Minibinder variants against a DUF4304 domain-containing protein

Target, a DUF4304 domain-containing protein from Betaproteobacteria: MNAKEKLLQKLSSLDSSGGIHRIHTALADAGFKYKGPANSQTLLYYFRSGGQEIGIAAIRGSPAVLSFPASFWRGRSSLGAALSKASCFYIEPEDCVSSSQYSAGQLRITTSSIEILLSIINEIIVPEAQEAGAQAWAN

Starting binder, 93 residues: SAEAIRILAQFIRDAEEHGANAAQVRQLLREGSRRMPAGELLDEVADFGIPDPDDDEDEEYEEKAARIYEALKAVFEEYEDDLEELLRELARQ

Predicted starting complex, target first:
């Protein structure tokens, strides 16, 4: 088992909601690659464009969160609107964490947030990555 | 501090050469010391900058990634109190 698989197993074992596994499966099924040294506690999901990795989502543990790298999401208002809507209707206020410089936002991965996070993946992350030239995820 | 600058500059060059997200690494190093603790910044920089292995070298990947991470960690720990100045000096190279 390689380092990224060990990290995925470790983070999933600490996550009682099962949401990390479901989010990983959705991102992997969409064709994103992932990486993370075992020591970093972060799984980074990316596609390749022009020979470069473009990170589109990250899973962190303790607490389990899904975060969205600013390098891709800055200027893409569709994600911000979805996160704001999710905060208002479906997720406890303490489950919403946002950062303006390093992440376009974060949401805790919980039983109450998982279905919304999966819809964000399928309806926003995947189409925006495809628009940005996501052919690299075929590698 | 010259050695630390060389380590960070080489890390950025290697990240770009091997197709990692060097743009995010540069942004983190430019702005991140004012916005997050040094340990968090280290982990973000490593996550974006250490390239994913392309194929069946996965057994070697752990060892290579750990060495790169420990080199970065040593710099960030040594300069924890002076990290902003170190990173401003790096930007002037």
């Amino acid at each position: 088992m390689n380092a990224k698989e060990k990290l995925l197993q470790k983070l999933s074992s600490l996550d009682s909601s099962g949401g990390i596994h479901r989010i990983h499966t959705a991102l992997a099924d969409a064709g994103f690659k992932y990486k993370g040294p075992a020591n970093s506690q972060t799984l980074l999901y990316y596609f390749r464009s022009g020979g470069q990795e473009i990170g589109i989502a990250a899973i962190r543990g303790s607490p389990a969160v899904l975060s969205f790298p600013a390098s891709f999401w800055r200027g893409r208002s569709s994600l911000g609107a979805a996160l704001s809507k999710a905060s208002c209707f479906y997720i406890e206020p303490e489950d919403c964490v946002s950062s303006s410089q390093y992440s376009a936002g974060q949401l805790r991965i919980t039983t109450s947030s998982i279905e919304i996070l999966l819809s964000i993946i399928n309806e926003i992350i995947v189409p925006e990555a495809q628009e940005a030239g996501a052919q690299a995820w075929a590698n | 501090s010259a050695e630390a600058i060389r380590i960070l500059a080489q890390f950025i060059r290697d990240a770009e050469e091997h197709g990692a997200n060097a743009a995010q690494v540069r942004q983190l190093l430019r702005e991140g010391s004012r916005r997050m603790p040094a340990g968090e910044l280290l982990d973000e920089v490593a996550d974006f900058g250490i390239p994913d292995p392309d194929d069946d070298e996965d057994e070697e990947y752990e060892e290579k990634a750990a060495r790169i991470y420990e080199a970065l960690k040593a710099v960030f720990e040594e300069y924890e109190d002076d990290l902003e100045e170190l990173l401003r000096e790096l930007a002037r190279q």

The site took in target strands bearing Lys35, Thr42, Leu44, Arg48, Glu53, Gly55, Ala58, Arg60 and Pro69. Loops supplied Pro37, Ser40, Gln41, Gln101 and Tyr102, and helices added Ala3 and Ser71. All structures here were predicted, and every binding outcome was computed from their interfaces rather than measured.

Each variant was made from, and compared with, the best design so far, called the reference. The first reference was the starting binder, which could not be placed reliably on the target.

Variant 1. Binder Glu16 in helix 1 went to Val, and Asp47 in helix 3 to Ala. Neither original residue had assignable contacts. The pair weakened predicted binding to the target. The variant also lacked a reliable placement, leaving no structural explanation.

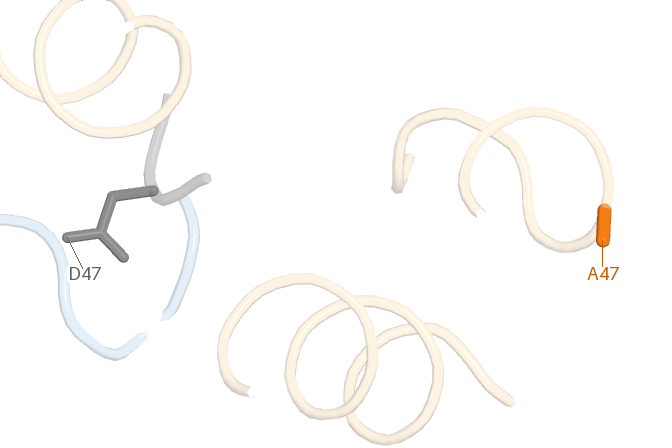
Asp47 to Ala, with the old binder laid onto the new pose, the old side chain gray and the new orange; target residues, blue in close-ups, were too distant to draw. The close-ups each come from a single predicted structure, whose polar contacts are dashed; the text goes by what most predictions agree on, which may be fewer bonds.

Variant 2. Binder Arg35 in helix 2 went to Leu, and Asp47 to Gln, both without known partners. These swaps probably left the binder holding the target less tightly. Its position stayed uncertain, and neither swap could be singled out.

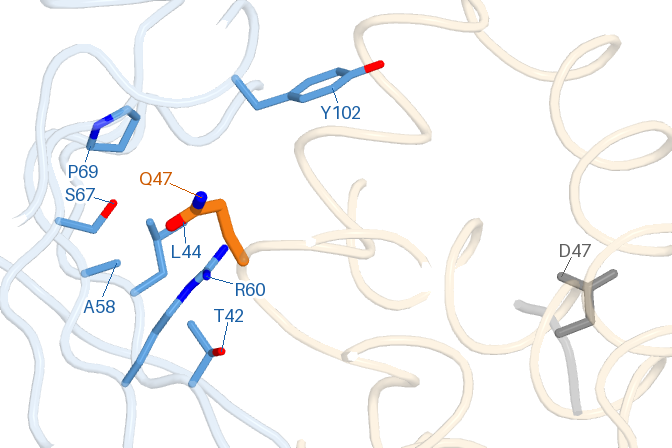
Asp47 to Gln, with the old binder laid onto the new pose, near target Thr42, Leu44 and Arg60.

Variant 3. Binder Glu31 to Arg reversed a charge in helix 2, where contacts were still undefined. Following the swap, the modelled complex was less stable. No dependable contacts emerged, though added positive charge might have been unwelcome at a site carrying lysine and arginine.

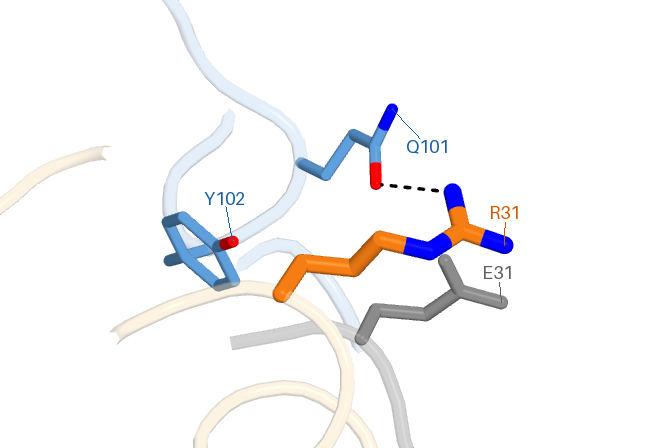
Glu31 to Arg, with target Gln101 and Tyr102.

Variant 4. Binder Phe48 to Tyr added a hydroxyl to a helix 3 ring whose partners were unknown. The variant was predicted to engage the target less strongly than the reference did. Burying a hydroxyl without a partner is costly, but with no trustworthy placement that explanation remained a guess.

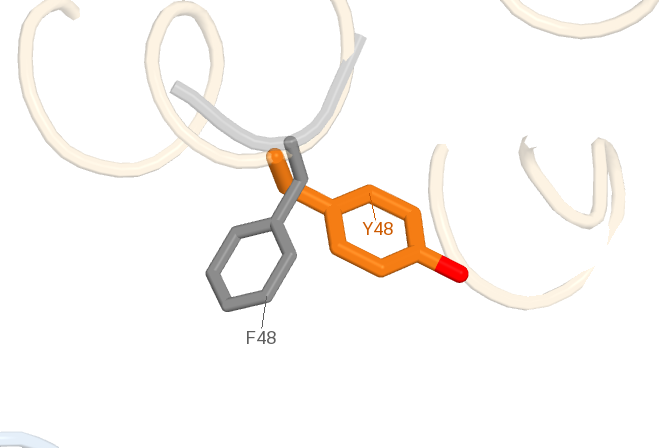
Phe48 to Tyr, with the old binder laid onto the new pose and no target residue near enough to draw.

Variant 5. Binder Gly32 in helix 2 went to Phe, and Asp58 in helix 4 to Tyr, neither having established contacts. The pair was flagged as probably looser than the reference. The added aromatic rings produced no settled interface from which to read a cause.

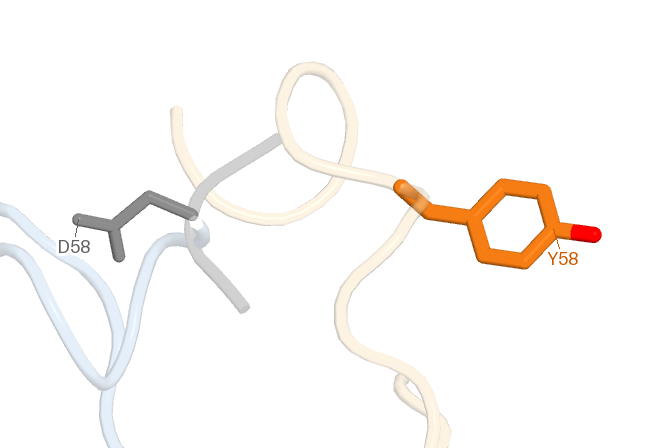
Asp58 to Tyr, with the old binder overlaid on the new pose and no target residue in drawing range.

Variant 6. Binder Glu44 went to Arg and Phe48 to Gly, both in helix 3 and without defined partners. Set against the reference, the variant's computed binding was inferior. Its placement remained unresolved. The charge reversal, the lost ring or glycine's tendency to loosen helices could each have contributed.

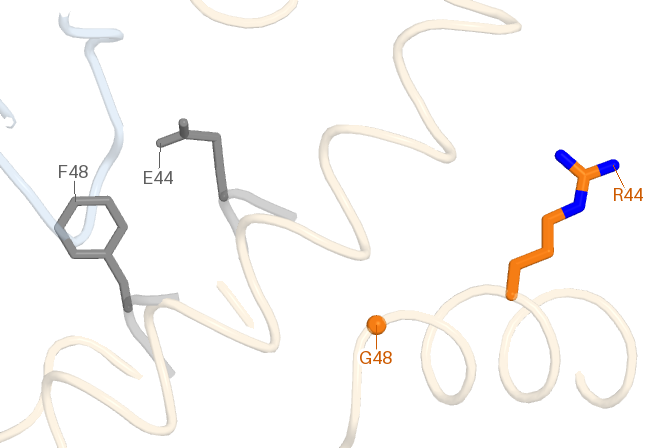
Phe48 to Gly and Glu44 to Arg, with the old binder laid onto the new pose and no target residue close enough to show.

Variant 7. Binder Gln27 in helix 2 went to Ala, along with Arg35 to Leu and Phe48 to Tyr, all without assignable contacts. Together they weakened predicted binding. No reliable interface appeared. Tyr48 had been unfavorable alone and may have contributed again.

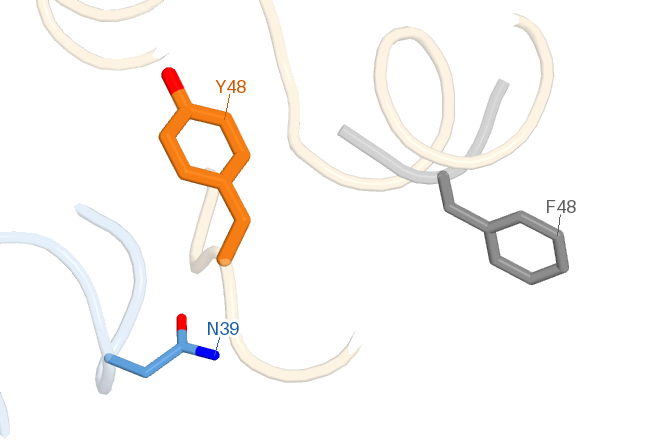
Phe48 to Tyr, with the old binder laid onto the new pose, near target Asn39.

Variant 8. Binder Asn21 in a loop went to Asp, Arg35 to Glu, and Glu62 in helix 4 to Asp. Their earlier partners were unknown. The swaps probably left the binder gripping the target more tightly, and this variant became the reference. It had a credible placement: Asp21 hydrogen-bonded to the backbone of target Gly55, Glu35 lay against target Tyr102, and Asp62 rested on target Ala3 and bonded to its backbone. Short carboxylates suit exposed backbone NH groups, and the more negative charge may have suited the site, but no swap was isolated.

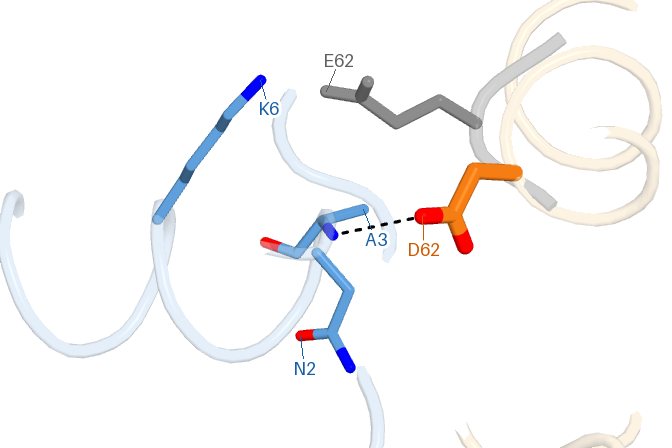
Glu62 to Asp, with target Asn2, Ala3 and Lys6.

Variant 9. Binder Phe48 went to Tyr, Gly49 to Ala and Asp62 to Glu. Phe48 had sat against target Leu44 and Pro69, its backbone bonded to target Lys35, which Gly49 grazed. Asp62 had held target Ala3. Following the swaps, the modelled complex was far less stable, and the binder lost its defined position. A hydroxyl on a nonpolar patch, a methyl at the end of helix 3 and an overlong acid were all plausible causes.

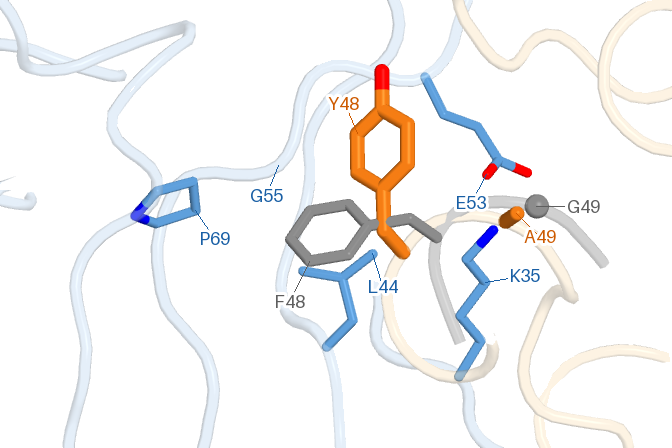
Phe48 to Tyr and Gly49 to Ala, laid onto the earlier pose, with target Lys35, Leu44 and Pro69.

Variant 10. Binder Glu31, which only brushed target Gln101, went to Lys. The variant was predicted to engage the target far less strongly than the reference did, and could no longer be placed reliably. So faint a contact did not explain the loss. Since Arg had also been unfavorable here, positive charge was the likelier problem.

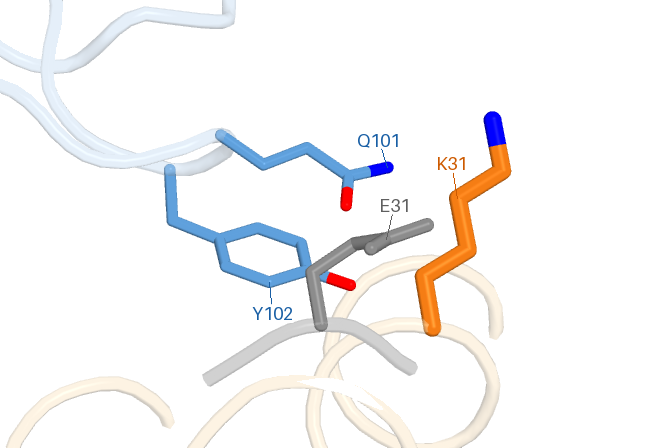
Glu31 to Lys, with target Gln101 and Tyr102.

Variant 11. Binder Gln27, which lay against target Tyr102, went to Ile. The swap was flagged as probably tighter than the reference and was carried forward. Ile27 settled against target Ser71, and binder Gln24 gained contact with target Pro69. A compact nonpolar side chain may have seated helix 2 more snugly.

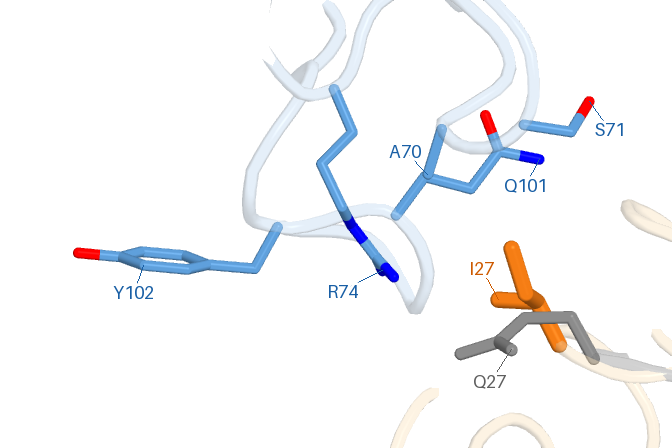
Gln27 to Ile, with target Ala70, Ser71 and Tyr102.

Variant 12. Binder Asp47 went to Ala, and loop residue Asp52 to Phe. Asp47 had touched target Pro37 and Thr42, hydrogen-bonding to Ser40 and, through its backbone, to Lys35. Asp52 had touched target Lys35 and Tyr46, bonding to Tyr46 and, through its backbone, to Arg48 and Glu53. Against the reference, computed binding was far superior, and both swaps were kept. Ala47 rested on target Thr42, and Phe52 on target Lys35 and Gly36. Binder Phe48 also reached target Ala58, and the backbone of binder Ala20 bonded to target Gln52. Nonpolar packing may have outweighed the lost hydrogen bonds because carboxylates are costly to bury, though the swaps were not separated.

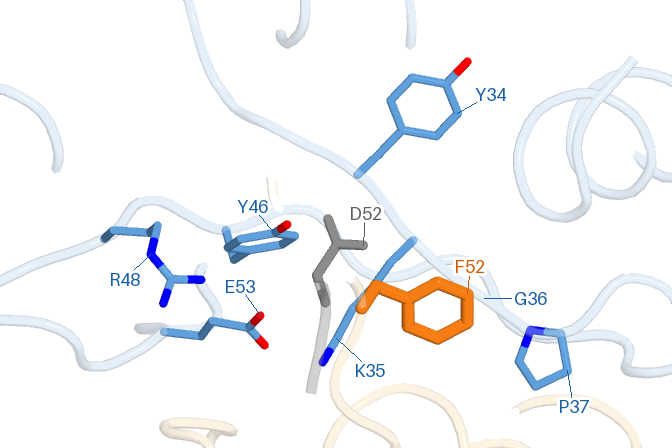
Asp52 to Phe, with target Lys35, Gly36, Tyr46, Arg48 and Glu53.

Variant 13. Binder Glu35, against target Tyr102, went back to Arg, and loop residue Asp54, salt-bridged to target Arg48, went to Glu. The pair weakened predicted binding. Arg35 still met Tyr102, but Glu54 scarcely reached Arg48. Binder Phe48 lost target Ala58, and Phe52 traded target Gly36 for Tyr46 and Glu53. Positive charge on helix 2 may have shifted the binder, so the missing salt bridge could not simply be blamed on Glu54.

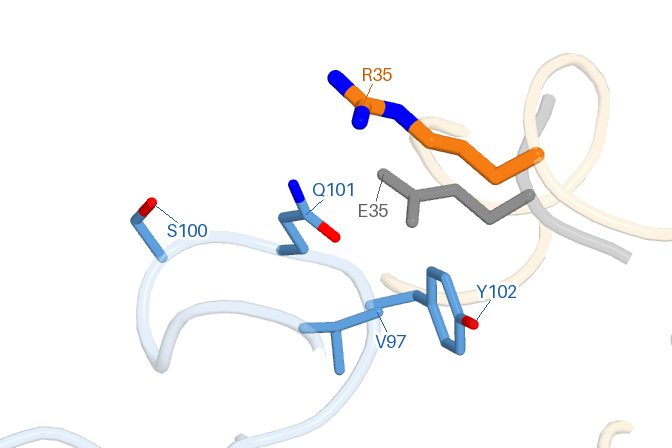
Glu35 to Arg, with target Ser100, Gln101 and Tyr102.

Variant 14. Binder Glu40 in helix 3, salt-bridged to target Arg60, went to Tyr. This probably left the binder holding the target about as tightly, and the reference stood. Tyr40 lay against Arg60, while binder Phe48 lost target Ala58. Contact between the ring and the arginine may have roughly repaid the lost charge pair.

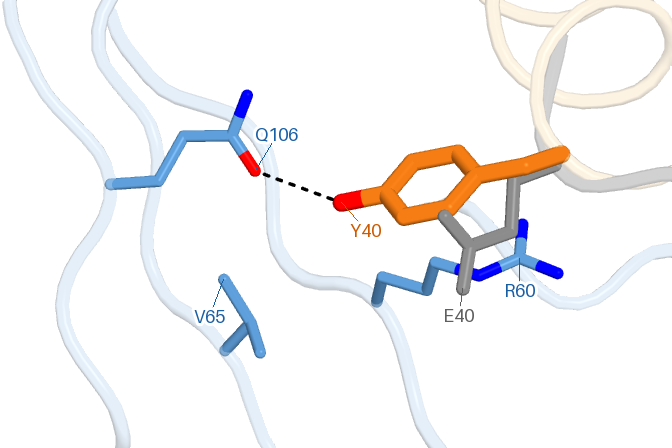
Glu40 to Tyr, with target Arg60, Val65 and Gln106.

Variant 15. Binder Gly19 in a loop went to Thr, and Glu44 to Tyr. Gly19 had bonded backbone to backbone with target Glu53, and Glu44 had formed a salt bridge with target Arg60. Following the swaps, the modelled complex was far less stable. Thr19 only skimmed target Gln52 and Glu53, while Tyr44 touched Arg60 and hydrogen-bonded to target Ser67. Binder Gln24, Ile27 and Phe48 all lost packing. Either bulkier residue could have displaced the binder while costing it a polar anchor.

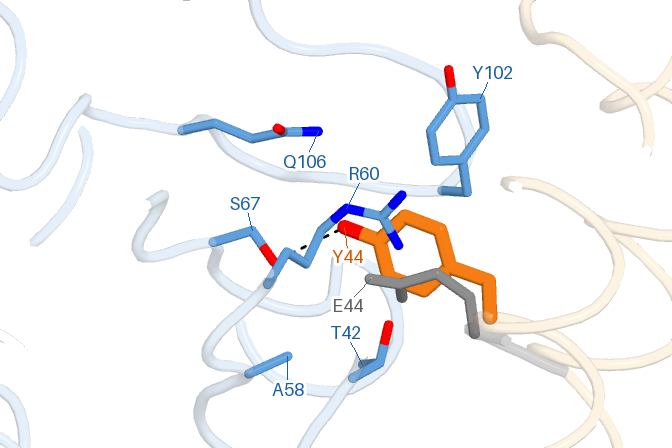
Glu44 to Tyr, with target Ala58, Arg60 and Ser67.

Variant 16. Binder Asp21, bonded to the backbone of target Gly55, went to Thr, and Glu35, against target Tyr102, went to Ser. The variant was predicted to engage the target far less strongly than the reference did. No dependable placement remained. Both acids had arrived with the first defined interface, which suggested that at least one helped sustain it.

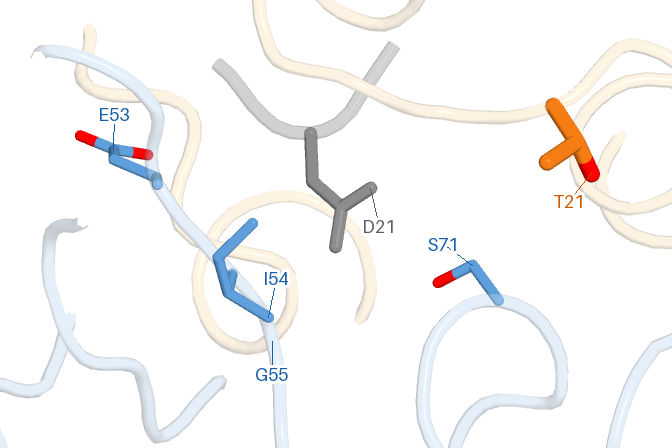
Asp21 to Thr, laid onto the earlier pose, with target Glu53, Ile54, Gly55 and Ser71.

Variant 17. Binder Met36 in a loop went to Leu, and Asp43 in helix 3 to Thr. Met36 had touched target Tyr102, while Asp43 had touched target Ser40 and Gln41 and bonded to the Gln41 backbone. The pair was flagged as probably indistinguishable from the reference and was not kept. Leu36 retained Tyr102, and Thr43 hydrogen-bonded to target Ser40, Gln41 and Thr42. The extra bonds may merely have replaced bonds to water.

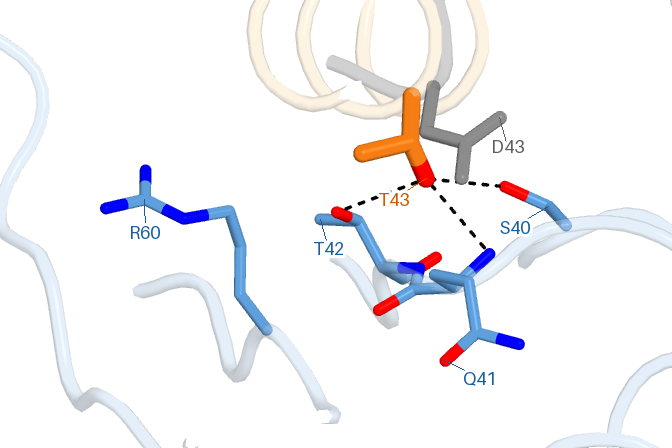
Asp43 to Thr, with target Ser40, Gln41, Thr42 and Arg60.

Variant 18. Binder Asp54, salt-bridged to target Arg48, went to Glu, and Asp56, a loop residue with no lasting target contact, went to Ile. Compared with the reference, computed binding was superior, and both swaps were kept. Glu54 preserved the salt bridge, and Ile56 still had no steady partner. Binder Glu35 gained packing and a hydrogen bond with target Gln101, and Ala46 reached target Pro37, while Asp43 and Phe52 lost some packing. The local contacts did not explain the gain, which may have come from a change in loop shape. The result also made Arg35 the likelier liability in variant 13.

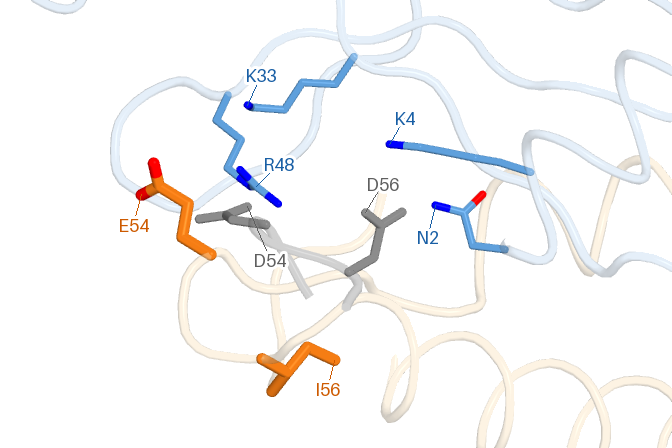
Asp54 to Glu and Asp56 to Ile, with target Asn2, Lys4, Lys33 and Arg48.

Variant 18 was the best overall, with a confidently modelled interface and predicted binding far better than that of the start. It carried Asn21 to Asp, Gln27 to Ile, Arg35 to Glu, Asp47 to Ala, Asp52 to Phe, Asp54 to Glu, Asp56 to Ile and Glu62 to Asp.

Final binder: SAEAIRILAQFIRDAEEHGADAAQVRILLREGSREMPAGELLDEVAAFGIPFPEDIEDEEYDEKAARIYEALKAVFEEYEDDLEELLRELARQ

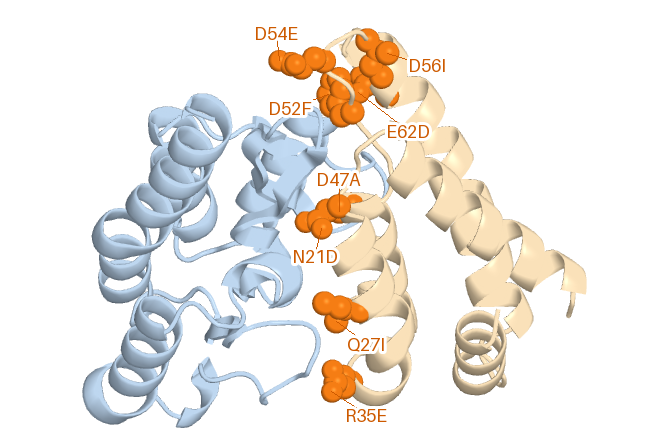
The whole final complex, with the target pale blue, the binder pale orange and side chains differing from the start as orange spheres.

The predictions favored nonpolar packing supported by acidic anchors. Binder Phe48 covered target Leu44, Ala58 and Pro69, a small Ala47 met Thr42, an aromatic Phe52 lay on Lys35, and Ile27 fitted against Ala70, Ser71 and Tyr102, beside the hydrogen-bonding binder Gln24. Short acids at binder positions 21 and 62 bonded to the target backbone at Gly55 and Ala3. Binder Glu44 and Glu54 paired with target Arg60 and Arg48, while Glu31 and Glu35 faced the loop around target Gln101. Among the retained swaps, only Ile27 was tested alone.

The predictions tolerated Tyr at binder position 40, and Leu36 together with Thr43. They disfavored positive charge at 31 and probably at 35, and Tyr in place of Phe48. On the evidence of paired swaps, they also argued against enlarging Gly19 and Glu44 or removing the acids at 21 and 35.